The binder covered a surface of the flagellar assembly factor FliW, from a candidate division Zixibacteria bacterium, where glutamate-rich loops lie beside hydrophobic strand residues and one face of a helix. The binder was a nanobody, numbered here sequentially and not by an antibody scheme. All structures and binding changes were computational predictions, and none was checked by experiment.

Target sequence: MVFESEHFGKINYKKSETIWMAKGLLGFEGSHQFILLSPEEQDPFKWLQSVDDESLAFLVIDPLLVKPDFNIDINPKDLAILECKNASDLIIYLLVTIPKGRIEQMTANLQAPIIINRANLHAIQLIINESGHITQYPIFKALEKKLSGDK

Starting nanobody: EVQLVESGGGLVQPGGSLRLSCAASGVTFSFGVMGWFRQAPGKGREFVATHSRYGDGGRTNYADSVKGRFTISRDNAGNSVYLQMNSLRAEDTAVYYCLFSVVSYVRNLDDYAYWGQGTQVTVSS

Here is the predicted structure of the unmutated complex.
């Protein structure tokens, strides 16, 4: 399948790679179909690109790289939407914001993680209303320590 | 204040070599993407080469027009990147810009990158 992204140009993808975001994303509830772009040159940063909206893409990262103690409780209603049989099938991504021209001020949103069931590619965005989950969690220094290329 | 400072540009004959250097200051860039873009007169900025570091090892990527002629490298601390340019051609004439970013595929890269001020490379007989 071929999709023209405003951000990345022409993207070839298989229908089997399509992520079903059952409730869309906050502010984009009508966007349900996404693909995960994993360019090797920017791993671990990935792009979540809508295949319904050419202009809609989000930068995401694995929380374990930036907050190893990150955890969430997923209620049974959301587990049912994900059709989750094994917790080990769940992948968590955090949305990353990079302020224009200020890379070192990048943040991750701990309050609204994206949960993907790798077994079926069903996904949801959770909203966590707990004091330990802030929307602008600084991640640059944590990434610097983790990803410096030390041997 | 984060700055990227390029050096090593100049005038060179076709078939010659230059080595560009870029040093980062104001923050340590020990991970992420560093690399080079270039802009010829009257053209948009185009990709040349990147070196990505996200853990052990490094990954390089090159534009097809420079593969086999240009080599990118990055020092162990990750604050400097180099572009060895061999077998230079007239079409390599451009201002070469150093960049640091955490992404490399996006069309609006200026929103995600620090750029140097550029160094002129002129290939002329």
């Amino acid at each position: 399948m071929v999709f023209e992204s405003e951000h990345f140009g022409k993207i070839n993808y298989k229908k089997s790679e399509t992520i079903w975001m059952a409730k869309g994303l906050l502010g984009f509830e009508g966007s349900h179909q996404f693909i995960l772009l994993s360019p090797e040159e920017q791993d671990p940063f990935k792009w979540l690109q809508s295949v319904d909206d050419e202009s809609l893409a989000f930068l995401v990262i694995d929380p374990l790289l930036v907050k190893p103690d990150f955890n969430i409780d997923i209620n049974p209603k959301d587990l049912a939407i994900l059709e989750c049989k094994n917790a080990s099938d769940l992948i968590i991504y955090l949305l990353v914001t990079i302020p224009k021209g200020r890379i070192e001020q990048m943040t991750a949103n701990l309050q609204a993680p994206i949960i993907i069931n790798r077994a079926n590619l069903h996904a949801i965005q959770l909203i966590i209303n707990e004091s330990g989950h802030i929307t602008q969690y600084p991640i640059f220094k944590a990434l610097e320590k983790k990803l410096s290329g030390d041997k | 204040e984060v700055q990227l400072v390029e050096s090593g540009g100049g005038l060179v004959q076709p078939g010659g070599s230059l080595r560009l250097s870029c040093a980062a200051s104001g923050v340590t860039f020990s991970f992420g993407v560093m690399g080079w873009f270039r802009q010829a007169p009257g053209k948009g900025r185009e990709f040349v080469a990147t070196h990505s570091r996200y853990g052990d090892g490094g990954r390089t990527n090159y534009a097809d027009s420079v593969k086999g002629r240009f080599t990118i490298s990055r020092d162990n601390a990750g604050n400097s990147v180099y572009l060895q340019m061999n077998s230079l051609r007239a079409e390599d004439t451009a201002v070469y810009y150093c960049l640091f970013s955490v992404v490399s595929y996006v069309r609006n890269l200026d929103d995600y990158a620090y750029w140097g001020q550029g160094t002129q490379v002129t290939v002329s007989s």

Each mutant was compared with the parent sequence, the best design up to that point. Mutated residues belong to the nanobody, and their contact partners to FliW.

## Mutant 1

Tyrosine went in place of Phe29 (CDR1), which grazed Phe140, and arginine in place of Tyr114 (CDR3), which lay along Gly101 to Ile103 and hydrogen-bonded to Ile103 and Glu104. Predicted affinity increased, and both mutations were kept. The pose shifted, and Arg114 formed a salt bridge with Glu104, while Tyr29 had no steady partner. The charge pairing may have helped, though neither mutation was tested alone.

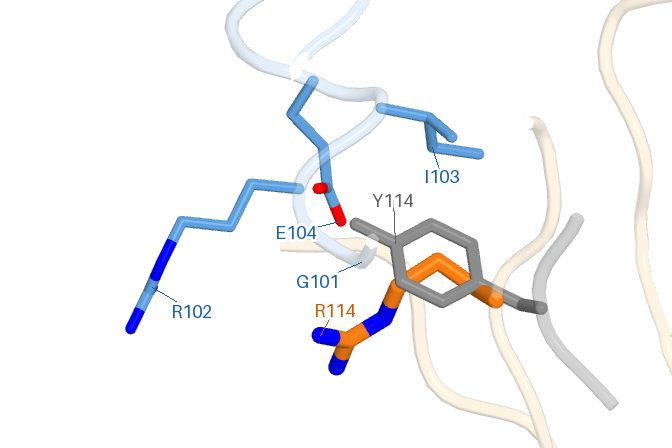
Arginine in place of Tyr114 near target Gly101 to Glu104, with the old side chain gray, the new one orange and target residues blue. Only one of the repeated predictions is pictured each time, with dashes for its possible hydrogen bonds; the text goes by what most predictions agree on, which may be fewer bonds.

## Mutant 2

Arginine was put in place of Ser30, beside Leu147 and Ser148, and isoleucine in place of Val106, which rested on Phe8 and Trp47. This ranked far worse. Arg30 touched only Ser148, Ile106 additionally reached His7, and the nanobody's Ser104 lost a hydrogen bond to Asp43. These modest changes did not explain so large a drop.

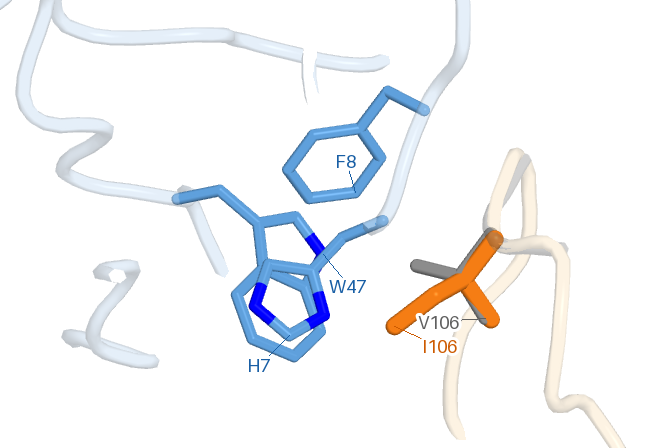
Isoleucine in place of Val106, with target His7, Phe8 and Trp47.

## Mutant 3

This mutant had tryptophan in place of Arg53 (CDR2), which just brushed Gln42, and leucine in place of Tyr112, which sat against Trp47 and Ile98. The pair was expected to reduce affinity sharply. No reliable pose emerged, so lost aromatic packing and added bulk were only possible explanations.

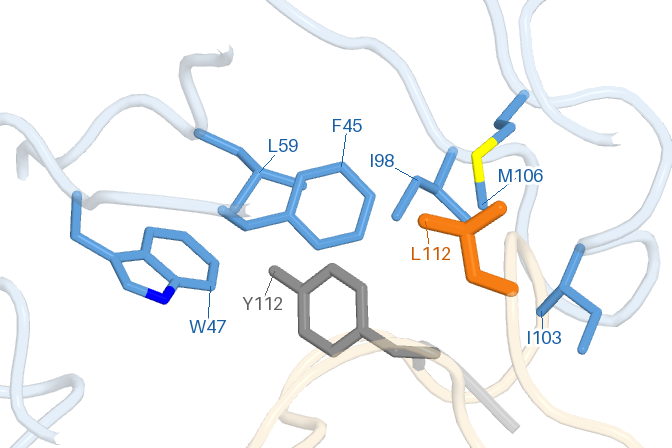
Leucine in place of Tyr112, overlaid on the parent's pose near target Trp47 and Ile98.

## Mutant 4

Histidine was tried in place of Arg107, which formed a salt bridge with Glu4 and hydrogen bonds to the backbone of Ser5 and His7. Predicted affinity fell steeply. His107 held on to His7 alone, and the nanobody's Asp111 lost its salt bridge with Lys100. Shorter and mostly uncharged, histidine probably could not replace arginine's pairing with Glu4.

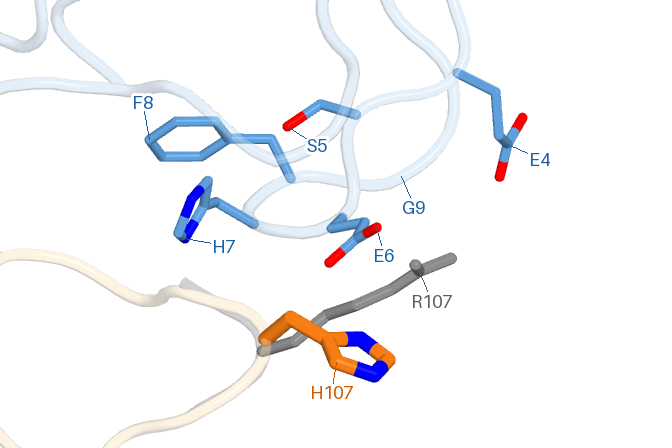
Histidine in place of Arg107, beside target Glu4 to Gly9.

## Mutant 5

Tryptophan went in place of Tyr54, which lay against Glu40 and Gln42 to Pro44. Asparagine went in place of Tyr105, a neighbor of Pro39 and Glu40, and isoleucine in place of Val106, on Phe8 and Trp47. The combination ranked better and became the parent sequence. Trp54 hydrogen-bonded to Glu40 while still covering Gln42 to Pro44, Asn105 bonded to the Pro39 backbone, and Ile106 added His7. Tryptophan's broad ring and donor NH plausibly suited this acidic loop, but the credit could not be divided.

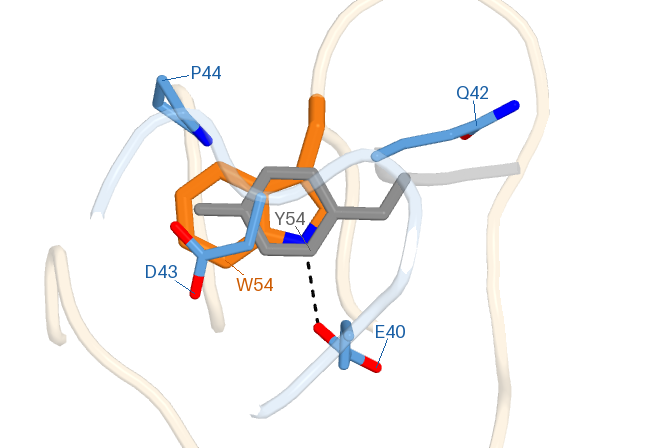
Tryptophan in place of Tyr54 at target Glu40 and Gln42 to Pro44, with the old binder overlaid on the new pose.

## Mutant 6

The only mutation was isoleucine in place of Val33, a CDR1 residue with no consistent target contact. It was expected to enhance affinity and was carried forward. Ile33 reached Glu41 and Gln42, so its extra carbon probably filled a gap. The nanobody's Tyr29 also traded Glu144 for Phe140 and a hydrogen bond to Glu104.

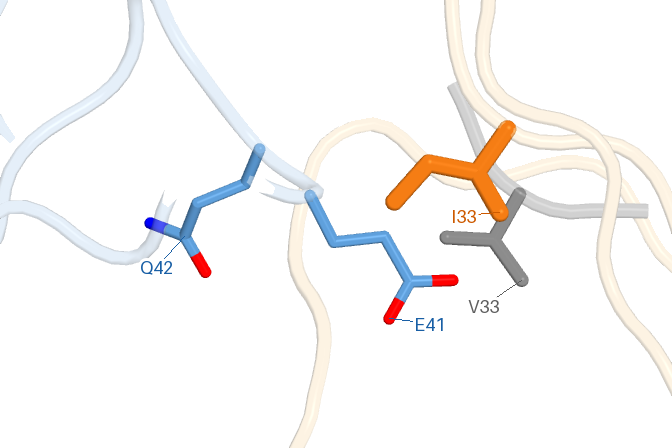
Isoleucine in place of Val33, next to target Glu41 and Gln42.

## Mutant 7

Phenylalanine returned in place of Tyr29, which touched Glu104 and Phe140, and tyrosine in place of Trp54, which now hydrogen-bonded to the backbone of Glu41 and Asp43. The mutant ranked much worse. Both rings still lay against the target, but those bonds and the one to Glu104 were gone, suggesting that aromatic packing alone was insufficient.

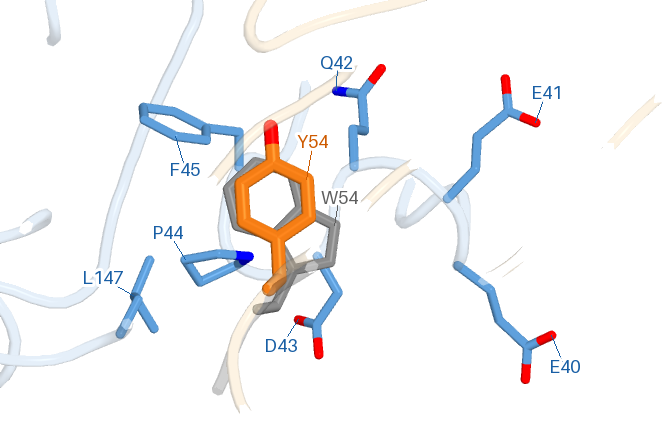
Tyrosine in place of Trp54, with target Glu40 to Phe45 and Leu147.

## Mutant 8

Tryptophan was placed at Tyr29, by Glu104 and Phe140, with alanine in place of Thr50, which hydrogen-bonded to Glu41, and arginine in place of Tyr112, on Trp47 and Ile98. Together they were expected to hurt badly. The complex could not be modelled with confidence. A charge on a hydrophobic patch and two lost hydrogen-bonding hydroxyls were all possible causes.

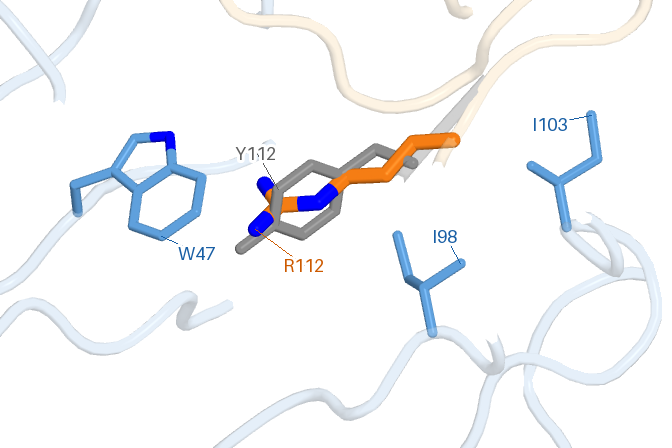
Arginine in place of Tyr112, near target Trp47, Ile98 and Ile103.

## Mutant 9

Here arginine stood in place of Ser30, by Ser148, and serine in place of Ala113, which skimmed Gly101. Tyrosine stood in place of Phe31, which lay on the helix at Phe140, Leu143, Glu144 and Leu147. Predicted affinity decreased greatly, and the pose was uncertain. A hydroxyl may have fitted poorly on this largely nonpolar helix face.

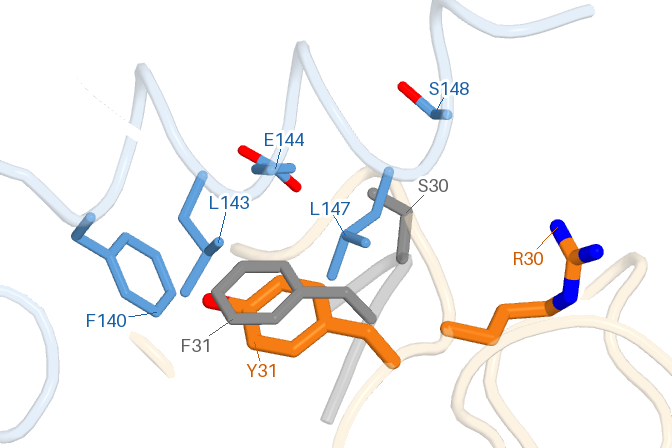
Tyrosine in place of Phe31 and arginine in place of Ser30, by target Phe140, Leu143, Glu144, Leu147 and Ser148.

## Mutant 10

Phenylalanine in place of Tyr29, the partner of Glu104, was combined with proline in place of Asp56, which had no stable contact, and histidine in place of Arg107, the partner of Glu4. The result ranked far below the parent sequence. The Glu104 hydrogen bond and Glu4 salt bridge both disappeared, echoing mutants 7 and 4. The nanobody's Gly55 also lost its backbone bond to Leu147, perhaps because the adjacent proline constrained the loop.

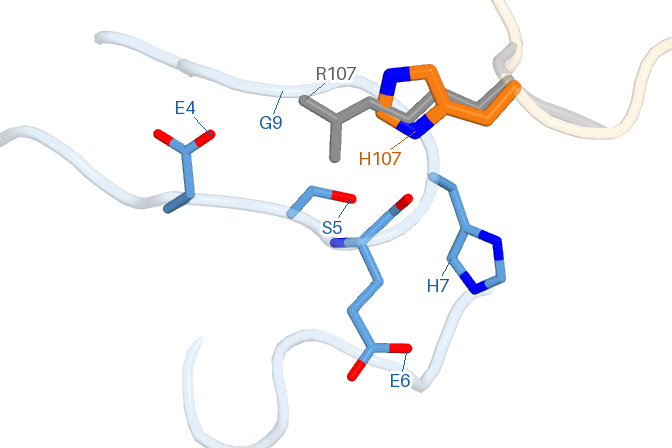
Histidine in place of Arg107, with target Glu4 to His7 and Gly9.

## Mutant 11

Leucine went in place of Val103, which nestled among Gln42, Trp47 and Leu59, and histidine in place of Ile106, on His7, Phe8 and Trp47. A large decrease in affinity was predicted. Leu103 exchanged Gln42 for Phe45 and Ile98, while His106 retained only Trp47. Both sites may have preferred compact, β-branched hydrophobic residues.

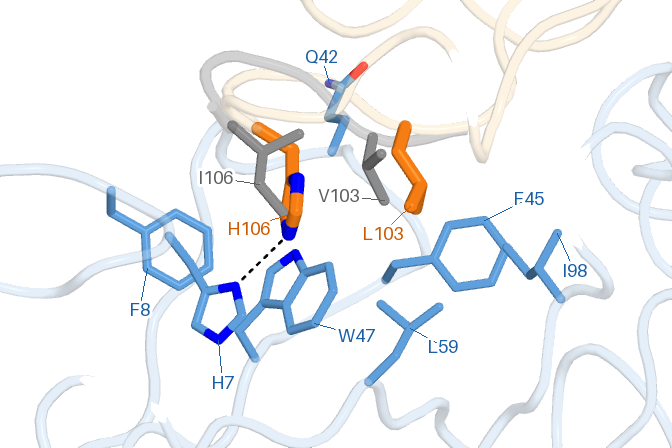
Leucine in place of Val103 and histidine in place of Ile106, around target Phe8, Trp47 and Leu59.

## Mutant 12

Asparagine was introduced in place of both Phe31, on the helix, and Ser52, against Glu41, with tryptophan in place of Arg53, which had no lasting contact. This ranked far worse. The nanobody adopted a different pose, with Asn31 at Ile91 and Arg118, and Trp53 also at Arg118. Removing the ring from the helix may have unseated it.

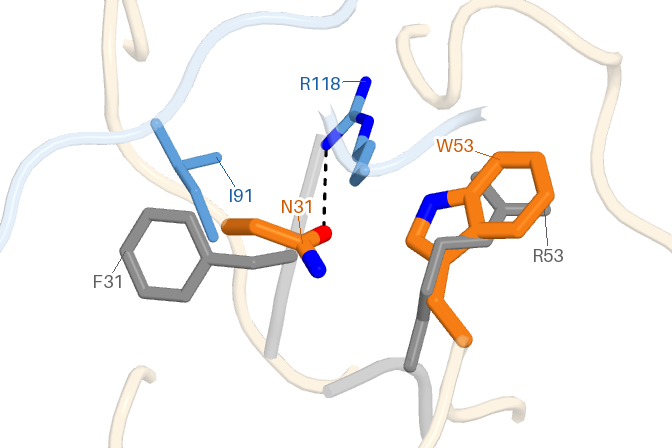
Asparagine in place of Phe31 and tryptophan in place of Arg53 near target Ile91 and Arg118, with the old binder overlaid on the new pose.

## Mutant 13

Histidine went in place of Asp111, which paired with Lys100, tryptophan in place of Tyr112, on Trp47 and Ile98, and leucine in place of Ala113, at the edge of Gly101. The set was expected to hurt. Trp112 preserved the packing and Leu113 added little. His111 bonded to the Ile98 backbone but lost the salt bridge, a plausible source of the decrease.

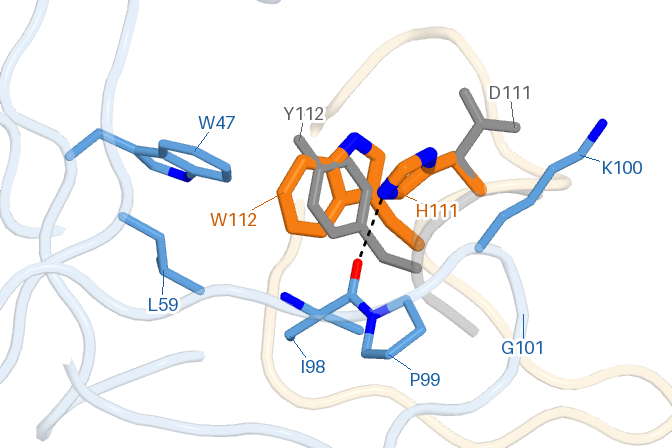
Histidine in place of Asp111 and tryptophan in place of Tyr112, with target Trp47, Leu59 and Ile98 to Gly101.

## Mutant 14

Arginine in place of Ser30, next to Ser148, was tested alone. Predicted affinity was essentially unchanged, and the parent sequence stayed. Arg30 gained contact with Glu144, including a hydrogen bond through its own backbone, but no salt bridge. This tolerance suggested that arginine alone did not account for mutants 2 and 9.

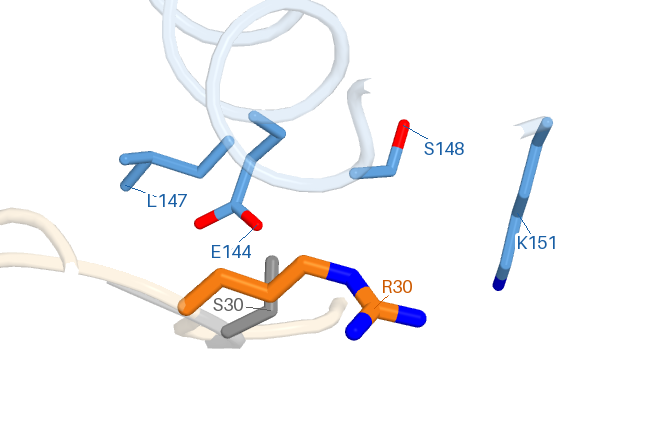
Arginine in place of Ser30, near target Glu144, Leu147, Ser148 and Lys151.

## Mutant 15

Phenylalanine was put in place of Ile33, against Glu41 and Gln42, and isoleucine in place of Phe100, which spanned Ile103 and Phe140. The pair was expected to reduce affinity substantially. Ile100 no longer reached Phe140. Phe33 kept both neighbors, but its bulk may have disturbed the nanobody's Thr50, which lost its bond to Glu41.

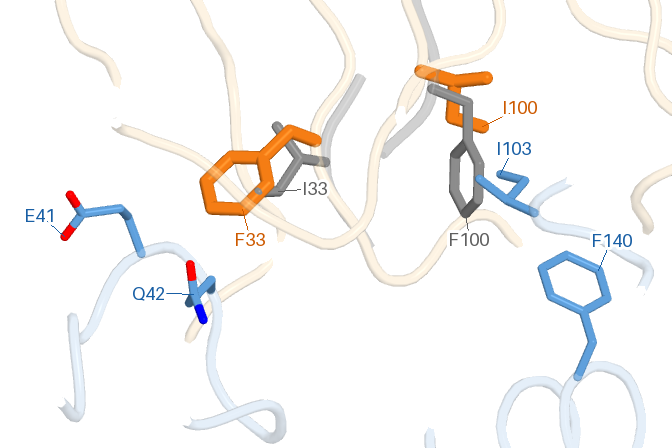
Phenylalanine in place of Ile33 and isoleucine in place of Phe100, with target Glu41, Gln42, Ile103 and Phe140.

## Mutant 16

Arginine went in place of Gly55, whose backbone bonded to Leu147, and tyrosine in place of Arg114, which paired with Glu104 despite lying near the like-charged Arg102. This ranked worse. Arg55 exchanged the backbone bond for a salt bridge with Asp43, and Tyr114 hydrogen-bonded to Ile103 and Glu104. The new interactions apparently did not make up for those lost.

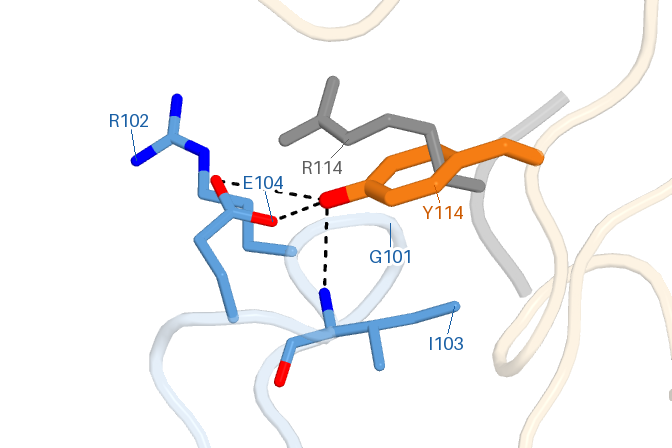
Tyrosine in place of Arg114, beside target Gly101 to Glu104.

## Mutant 17

Leucine stood in place of Val27, which touched Phe140, and proline in place of Phe31, on the same helix. Predicted affinity dropped sharply, and no dependable pose was found. Proline probably removed the ring's packing and may also have distorted CDR1.

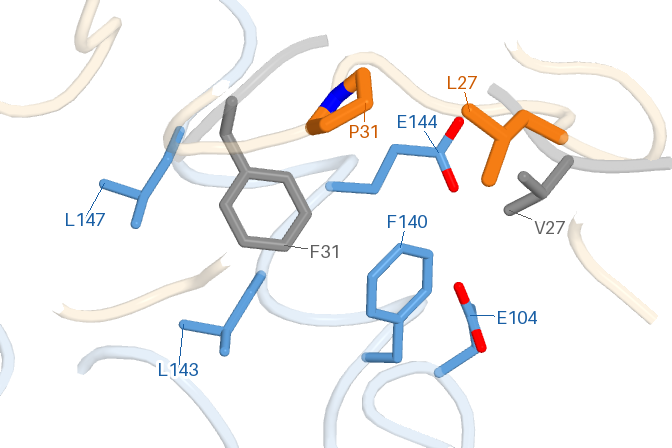
Proline in place of Phe31 and leucine in place of Val27, overlaid on the parent's pose near target Phe140, Leu143, Glu144 and Leu147.

## The resulting design

Mutant 6 was best overall and ranked far better than the start, with a confidently predicted interface. It carried Tyr29, Ile33, Trp54, Asn105, Ile106 and Arg114.

Final nanobody: EVQLVESGGGLVQPGGSLRLSCAASGVTYSFGIMGWFRQAPGKGREFVATHSRWGDGGRTNYADSVKGRFTISRDNAGNSVYLQMNSLRAEDTAVYYCLFSVVSNIRNLDDYARWGQGTQVTVSS

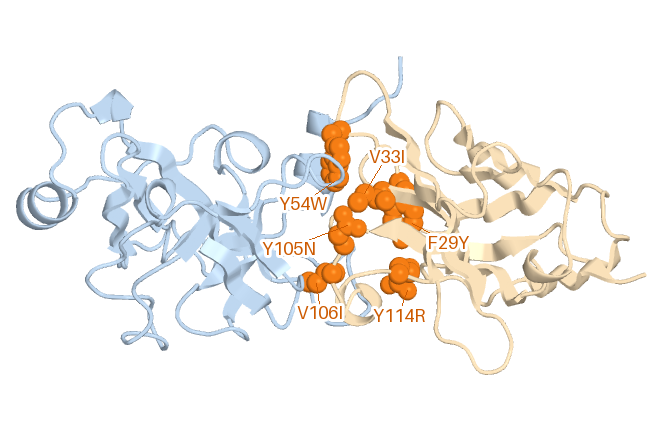
The final complex, with the target pale blue, the binder pale orange and side chains that differ from the start as orange spheres.

The predictions favored hydrophobic packing bordered by specific polar pairs. On the nanobody, that meant phenylalanines at 31 and 100 against target Phe140 and its surroundings, and compact Val103 and Ile106 with aromatic Tyr112 around target Trp47. The target's Glu40 to Phe45 loop suited Ile33, a hydroxyl at 50 and tryptophan at 54, while target Glu104 suited Tyr29 and Arg114. Arg107 and Asp111 supplied opposite charges for target Glu4 and Lys100.

The evidence was clearest for Ile33 and Arg107, whose positions were mutated alone, and the other preferences were inferred from combinations. The predictions argued against replacing Phe31, putting polar or charged residues on the Trp47 patch, and giving up the established salt bridges.